# Shaping a minibinder against an anti-sigma factor antagonist

The binder covers a surface of helices and adjoining loops, where nonpolar side chains lie among polar and charged ones. This surface belongs to our target, an anti-sigma factor antagonist from Paucidesulfovibrio, and the 94-residue minibinder meets it with its third and fourth helices.

Target sequence: MEFTVLEDTDGLRRVVLSGRMDAAGIKEIETAFNEAVGQSPHSVVADMGDVAFMASMGMGLLLRNARELAAQEKRLVLYRPQELVEEVMQIAGLQRLIPIEHDPDQAAARAKEA

Starting binder: SPLEKVIKELADLVNEIMDRHKGISPDTAEEILSELEKIAKGSYDPEELLESIDEKMDKALEKASDGDSEEIKSDSTKFNTLLFKLEQLVEELN

The two are predicted to dock like this:
């Protein structure tokens, strides 16, 4: 599993996630992801279009970082998760805590509403 | 308690998954059930146990998913959502 931090633009940080968000994948990136996202100077849009699988630790990572941003009056928005990945998150109730958007302009606008 | 209720639901699901998917090692199921019981009894470091449980089941279901069975996908979704709920309950105790 990998993630890339794009150059900050328009007062937002964008990150791109790829691979499997399972226990093994999260162990590889967790420290770097917490620094890049939870400690971001801006609200964050996380592009999930290339995430192939979501497990409990992946949802835990997303929620912990969303809470860390919210404590600083910032927001995490999830952009374009695949159908099966979004289904897992919805059943777990994660969409009630972290906005999910499929339109890139709405994702950016939603992140800036903080 | 909500914690004990979710652990019981997870243990029941582990047994159901084992009944449905004969390719999953009984040793893996026994390890997961033992780790769940340690969490129920108030383990000193439940986060390490949760990580172990997640890794074991994810690997077991991935190996059993020869041919992309809808039952494997359904069981994976159920397991991951219940385990996520348990993780949140454990986190609330910290």
């Amino acid at each position: 599993m990998e993630f890339t931090v794009l150059e900050d633009t328009d007062g937002l940080r964008r990150v791109v996630l790829s691979g499997r968000m399972d226990a093994a994948g999260i162990k590889e990136i967790e420290t770097a992801f917490n620094e890049a996202v939870g400690q971001s100077p801006h609200s964050v849009v996380a592009d999930m279009g290339d995430v192939a699988f979501m497990a409990s630790m992946g949802m835990g990572l997303l929620l912990r970082n969303a809470r860390e941003l919210a404590a600083q009056e910032k927001r995490l928005v999830l952009y374009r998760p695949q159908e099966l990945v979004e289904e897992v998150m919805q059943i777990a109730g994660l969409q009630r805590l972290i906005p999910i958007e499929h339109d890139p302009d709405q994702a950016a606008a939603r992140a800036k509403e903080a | 308690s909500p914690l004990e209720k979710v652990i019981k639901e997870l243990a029941d699901l582990v047994n159901e998954i084992m009944d449905r998917h004969k390719g999953i090692s009984p040793d893996t199921a026994e390890e997961i059930l033992s780790e769940l019981e340690k969490i129920a009894k108030g383990s000193y470091d439940p986060e390490e146990l949760l990580e172990s449980i997640d890794e074991k089941m994810d690997k077991a279901l991935e190996k059993a998913s020869d041919g992309d069975s809808e039952e494997i996908k359904s069981d994976s979704t159920k397991f991951n959502t219940l385990l996520f709920k348990l993780e949140q309950l454990v986190e609330e105790l910290n």

All structures here are computed, so every effect on binding is a prediction rather than a measurement. Each variant is made from, and compared with, the best binder so far, which we call the template.

## Acidic residues of helix 3

Binder Glu47 has no lasting contact with the target. How would you characterise the impact of Glu47Arg on the bound state?

Result: The bound state is predicted to be about as stable as before. The arginine forms a salt bridge with target Glu30 but also lies near target Arg64, so attraction and repulsion may cancel. The template keeps Glu47.

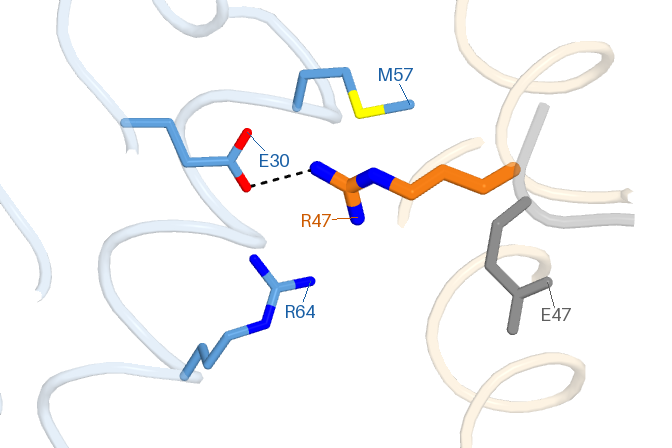
Glu47Arg, with the old side chain gray, the new one orange, and target Glu30, Met57 and Arg64 blue. In every panel, a dashed line is a polar contact in that particular model; the text counts only contacts that most of the models share.

Further along the helix, binder Asp58 only grazes target Asp22, Ala23, Phe53 and Ala55. What's the binding outcome of Asp58Lys?

Result: A large predicted reduction, and the edit is dropped. The variant has no reliable placement on the target. Such light contacts do not explain the loss, though the reversed charge may matter.

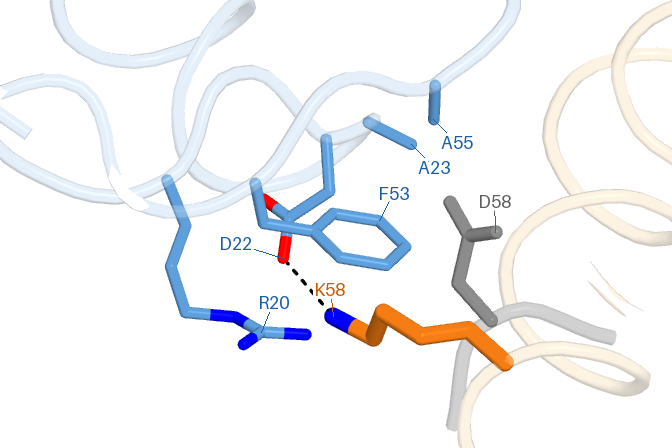
Asp58Lys beside target Arg20, Asp22, Ala23, Phe53 and Ala55.

## Around target Ser56

Binder Asp54, on helix 3, rests against target Ala23 and Met57 and hydrogen-bonds to Ser56 and the Met57 backbone. Binder Asn80, on helix 4, touches target Ala55 and hydrogen-bonds to the Ser56 backbone. If the binder carried Asp54Tyr/Asn80Phe, would its binding get stronger?

Result: No, it is predicted to weaken greatly, with no dependable bound arrangement. Bulky rings probably disrupt the hydrogen bonding, but we cannot divide the blame between the edits. Neither is kept.

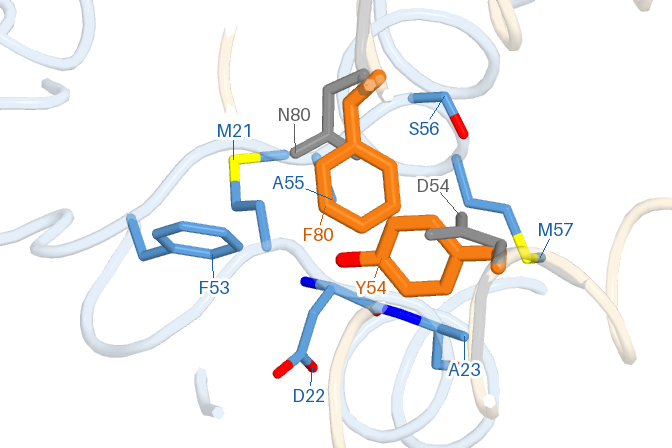
Asp54Tyr/Asn80Phe laid onto the template's pose, with target Ala23, Ala55, Ser56 and Met57.

Binder Phe84 projects from helix 4 against target Ser56, Met59, Leu63, Ala92 and Leu94. Briefly: Phe84Met and binding?

Result: The edit severely impairs predicted binding, and the complex becomes uncertain. Methionine is nonpolar too, so this pocket seems to need something more, perhaps the breadth and rigidity of a ring. Phe84 stays.

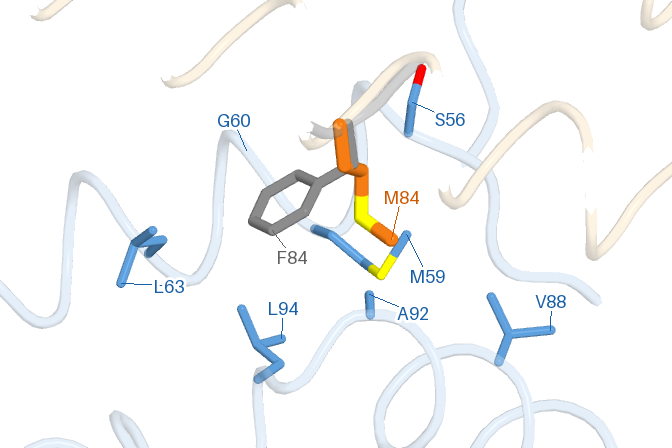
Phe84Met laid onto the template's pose, among target Ser56, Met59, Leu63, Ala92 and Leu94.

Return to binder Asp54, with its hydrogen bonds to target Ser56 and Met57. Weaker or stronger: the binder with Asp54His?

Result: Much weaker in the prediction, with no convincing placement, so the template stands. These target residues begin a helix, where exposed backbone NH groups welcome a negative charge. A mostly neutral histidine ring is probably a poor substitute.

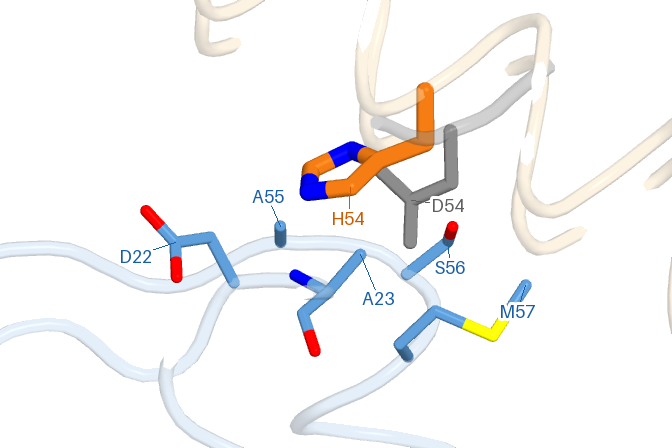
Asp54His beside target Asp22, Ala23, Ala55, Ser56 and Met57.

## The charged rim

On helix 4, binder Gln88 hydrogen-bonds to target Arg67. How would you characterise the impact of Gln88Lys on the bound state?

Result: The modelled bound state is destabilised, and its geometry is in doubt. Lysine cannot accept a hydrogen bond from arginine and probably repels it. The edit is set aside.

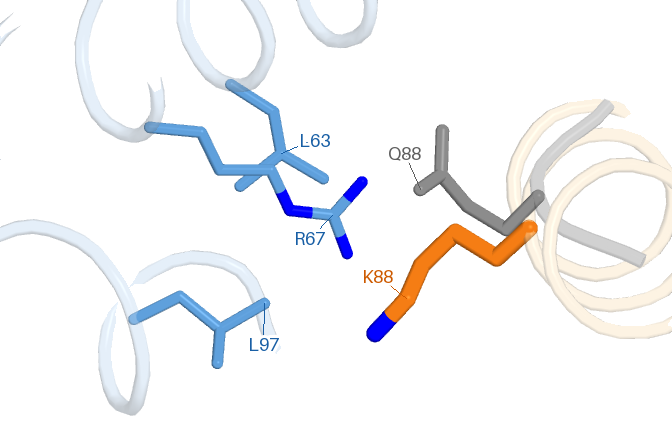
Gln88Lys with target Leu63, Arg67 and Leu97.

On helix 3, binder Glu51 and Glu55 form salt bridges with target Lys27, and Glu51 also lies against target Met57. Binder Glu62 just brushes target Arg20. What's the binding outcome of Glu51Met/Glu55Lys/Glu62Arg?

Result: No meaningful shift is predicted, and none of these edits is kept. Binder Met51 touches target Met57, binder Lys55 touches target Ala23, and binder Arg62 meets the like-charged target Arg20. The bridges to Lys27 disappear, as does the bond from binder Asp54 to the target Met57 backbone, while binder Asp58 gains a salt bridge with Arg20. Gains and losses may roughly balance.

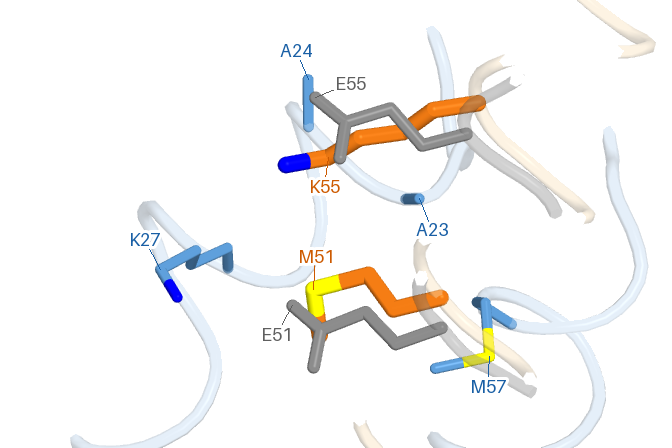
Glu51Met/Glu55Lys with target Ala23, Ala24, Lys27 and Met57.

## The target backbone facing binder position 54

Binder Asp54 still offers its carboxylate to target Ser56 and Met57. If the binder carried Asp54Gln, a longer, neutral amide, would its binding get stronger?

Result: No, it is expected to weaken sharply, and no trustworthy complex emerges. Glutamine can form hydrogen bonds, so either its added length or its missing charge could be responsible. The template is unchanged.

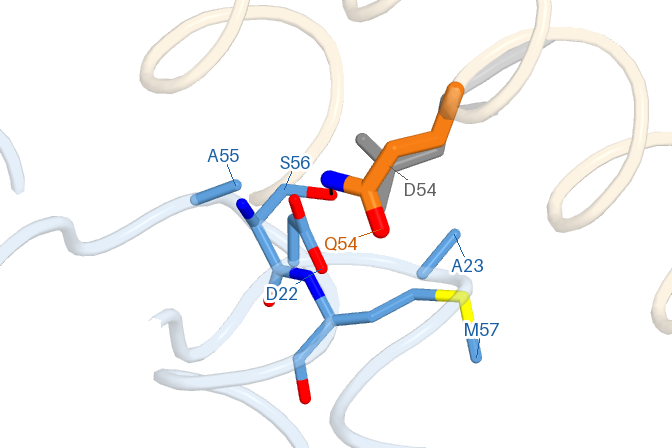
Asp54Gln beside target Asp22, Ala23, Ala55, Ser56 and Met57.

Glutamate has the reach of glutamine and the charge of aspartate, and it would face the same target residues. Briefly: Asp54Glu and binding?

Result: The edit improves predicted binding and enters the template. Glu54 preserves the old contacts, adds packing against target Asp22 and Ala55, and gains a hydrogen bond to the target Ala23 backbone. Binder Asp58 also settles against target Phe53. Set beside glutamine, this suggests that the charge is essential and that extra reach lets it engage more backbone.

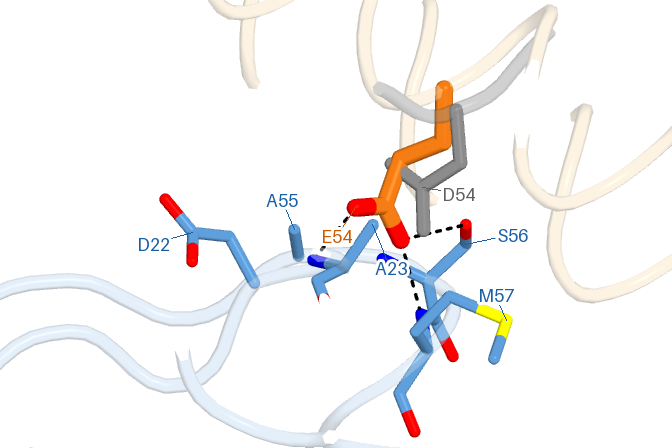
Asp54Glu beside target Asp22, Ala23, Ala55, Ser56 and Met57.

Binder Glu54 now holds that backbone site, while binder Phe84 occupies the pocket of target Ser56, Met59, Gly60, Leu63, Ala92 and Leu94. Weaker or stronger: the binder with Glu54Lys/Phe84Leu?

Result: Far weaker by prediction, without a credible bound structure, and both edits are discarded. Lysine brings positive charge to a site that appears to favor negative, and leucine may underfill the pocket. Either could account for the loss.

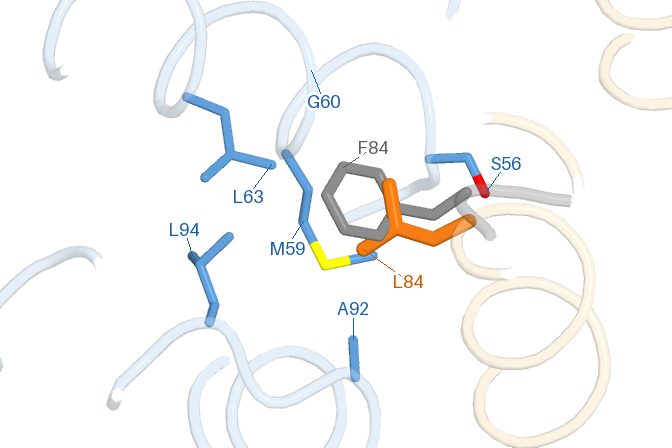
Phe84Leu among target Ser56, Met59, Gly60, Leu63, Ala92 and Leu94.

Besides its hydrogen bonds, binder Glu54 makes packing contacts with target Asp22, Ala23, Ala55 and Met57. How would you characterise the impact of Glu54Phe on the bound state?

Result: The computed bound state is strongly destabilised, and the binder's position is unresolved. A phenyl ring offers neither charge nor comparable hydrogen bonds, and packing apparently cannot replace them. Glu54 remains.

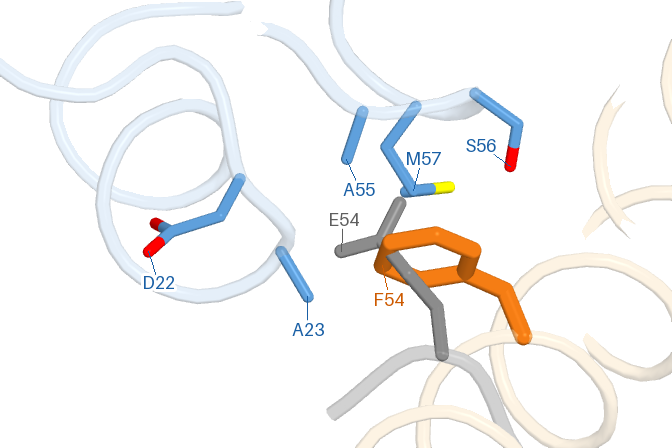
Glu54Phe beside target Asp22, Ala23, Ala55, Ser56 and Met57.

## The flanks of helices 3 and 4

Binder Thr81, on helix 4, lies against target Val88, Ile91 and Ala92. What's the binding outcome of Thr81Val?

Result: A predicted improvement, which is carried forward. Val81 contacts target Ile91 and Ala92, and elsewhere binder Glu55 comes to rest on target Ala23. Valine keeps threonine's branched shape but swaps a hydroxyl for a methyl, which likely suits this nonpolar patch even though it touches fewer residues.

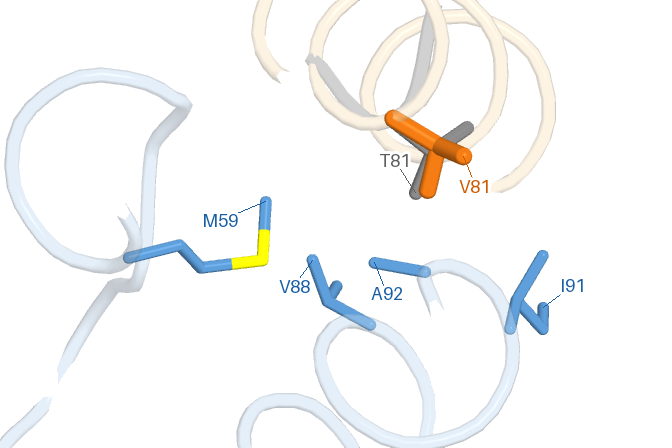
Thr81Val with target Met59, Val88, Ile91 and Ala92.

Binder Asp45 sits in a loop with no persistent target contact, and binder Glu47 now lies near the like-charged target Glu30. Binder Gln88 touches target Leu63 and hydrogen-bonds to target Arg67. If the binder carried Asp45Gly/Glu47Arg/Gln88Val, would its binding get stronger?

Result: Yes, it is predicted to get stronger, and all three edits join the template. Arg47 forms a salt bridge with target Glu30 and leans on target Met57. Binder Gly45 has no regular partner, binder Val88 only skims target Leu63, and binder Glu87 loses its hydrogen bond and packing with target Ser56.

Turning repulsion into attraction is a plausible reason. Yet Glu47Arg alone makes little difference in the starting design, so we cannot credit any single edit.

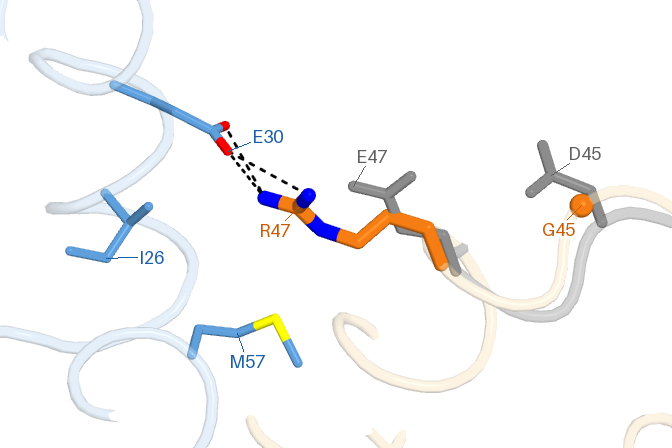
Asp45Gly/Glu47Arg with target Ile26, Glu30 and Met57.

Binder Leu50, on helix 3, makes only glancing contact with target Met57. Briefly: Leu50Val and binding?

Result: The edit impairs modelled binding, so leucine stays. Val50 lightly touches target Ser56 and Met57, which does little to explain the loss. Valine's lower preference for helices, or altered packing within the binder, may contribute.

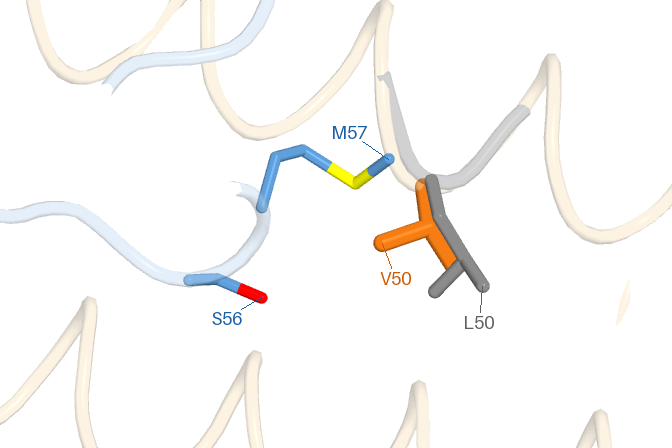
Leu50Val beside target Ser56 and Met57.

Binder Ala29, on helix 2, has no sustained contact with the target, while binder Glu55 rests on target Ala23. Weaker or stronger: the binder with Ala29Val/Glu55Ser?

Result: Neither, as predicted binding is about the same, and the template stands. Val29 likewise finds no lasting partner, and Ser55 scarcely reaches target Ala23. The glutamate's packing there seems to contribute little.

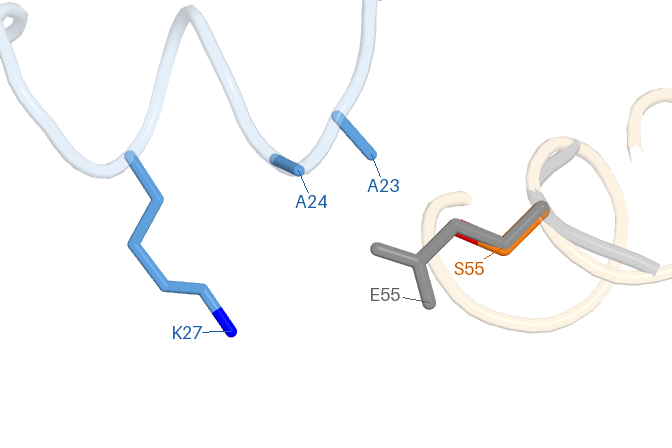
Glu55Ser with target Ala23, Ala24 and Lys27.

On helix 4, binder Lys73 has no consistent target partner, and binder Glu87 now lies against target Met57. How would you characterise the impact of Lys73Arg/Glu87Ile on the bound state?

Result: The bound state is predicted to be stabilised, and this variant becomes the template. Arg73 reaches target Leu84, while Ile87 fits against target Ser56 and Met57. Isoleucine may avoid the cost of partly burying a charge, and arginine may extend the contact surface, but their contributions are not separated.

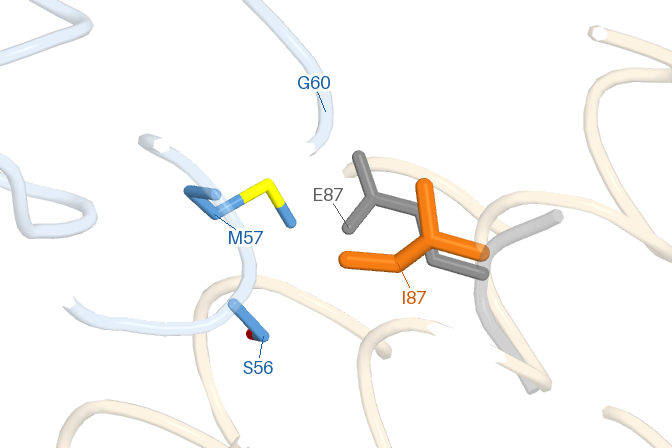
Glu87Ile with target Ser56, Met57 and Gly60.

## Target Lys27 and the pocket beside Met59

Binder Glu51 touches target Ala23 and Met57 and forms a salt bridge with target Lys27. Binder Phe84 still sits among target Ser56, Met59, Gly60, Leu63, Ala92 and Leu94. What's the binding outcome of Glu51Gln/Phe84Gln?

Result: A large reduction in predicted binding, and neither edit is kept. The binder shifts, leaving Gln84 against only target Ser56 and Met59, and Gln51 hardly reaching target Met57. Binder Arg47 leaves target Glu30 and Met57 and approaches the like-charged target Arg67. Binder Glu54 loses its packing with target Asp22, while binder Val88 moves onto target Ala92 and Gly93.

A polar amide in the nonpolar pocket is the likelier cause, given the other variants at position 84, although this pair cannot prove it.

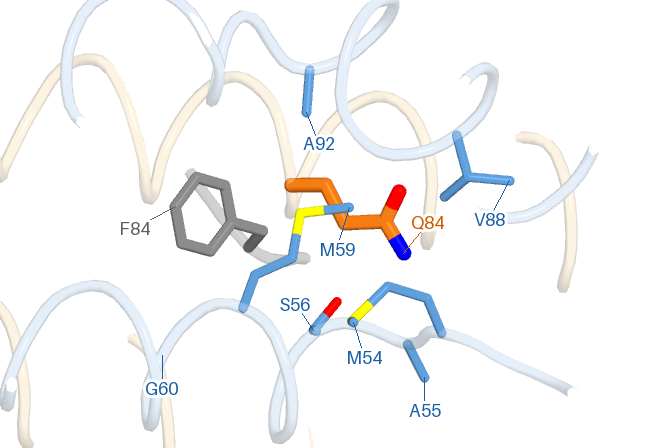
Phe84Gln with target Ser56, Met59, Gly60, Val88 and Ala92.

## The whole interface

The best design overall carries Asp45Gly/Glu47Arg/Asp54Glu/Lys73Arg/Thr81Val/Glu87Ile/Gln88Val. It is predicted to bind far better than the starting binder, and its interface is modelled with confidence.

Final binder: SPLEKVIKELADLVNEIMDRHKGISPDTAEEILSELEKIAKGSYGPRELLESIEEKMDKALEKASDGDSEEIRSDSTKFNVLLFKLIVLVEELN

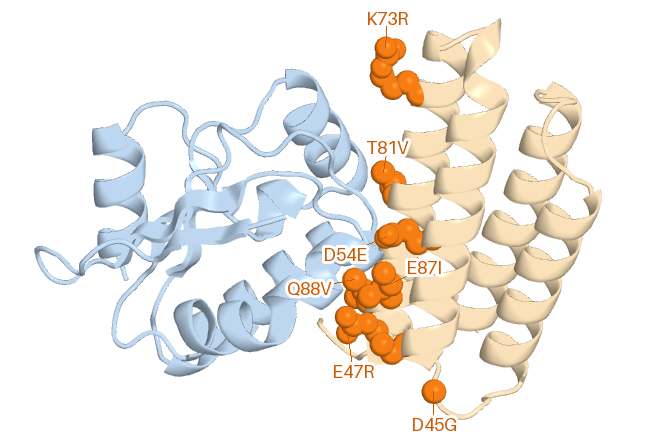
The final complex, with the target pale blue, the binder pale orange, and side chains that differ from the start as orange spheres.

So what does this target want from a binder? Above all, the predictions favor a carboxylate at binder position 54 and phenylalanine at 84. Glutamate does best at 54, reaching the backbone of target Ala23, Ser56 and Met57, while the ring at 84 fills the pocket lined by target Met59, Gly60, Leu63, Ala92 and Leu94. Nearby, binder Asn80 hydrogen-bonds to the target Ser56 backbone, though its importance is never tested alone.

Around these anchors, the predictions favor nonpolar packing. Valine at binder position 81 helps by itself, against target Ile91 and Ala92. Binder Ile87 and Arg73 are supported as a pair, and binder Arg47, opposite target Glu30, is supported together with binder Gly45 and Val88. Binder position 55 appears tolerant of change.

The predictions argue against neutral or positive side chains at binder position 54, and against giving up the ring at 84, even for another nonpolar group. They also disfavor lysine at 58, lysine at 88 near target Arg67, and valine in place of binder Leu50. As positions 50 and 58 suggest, a residue with only light target contacts is not necessarily free to change.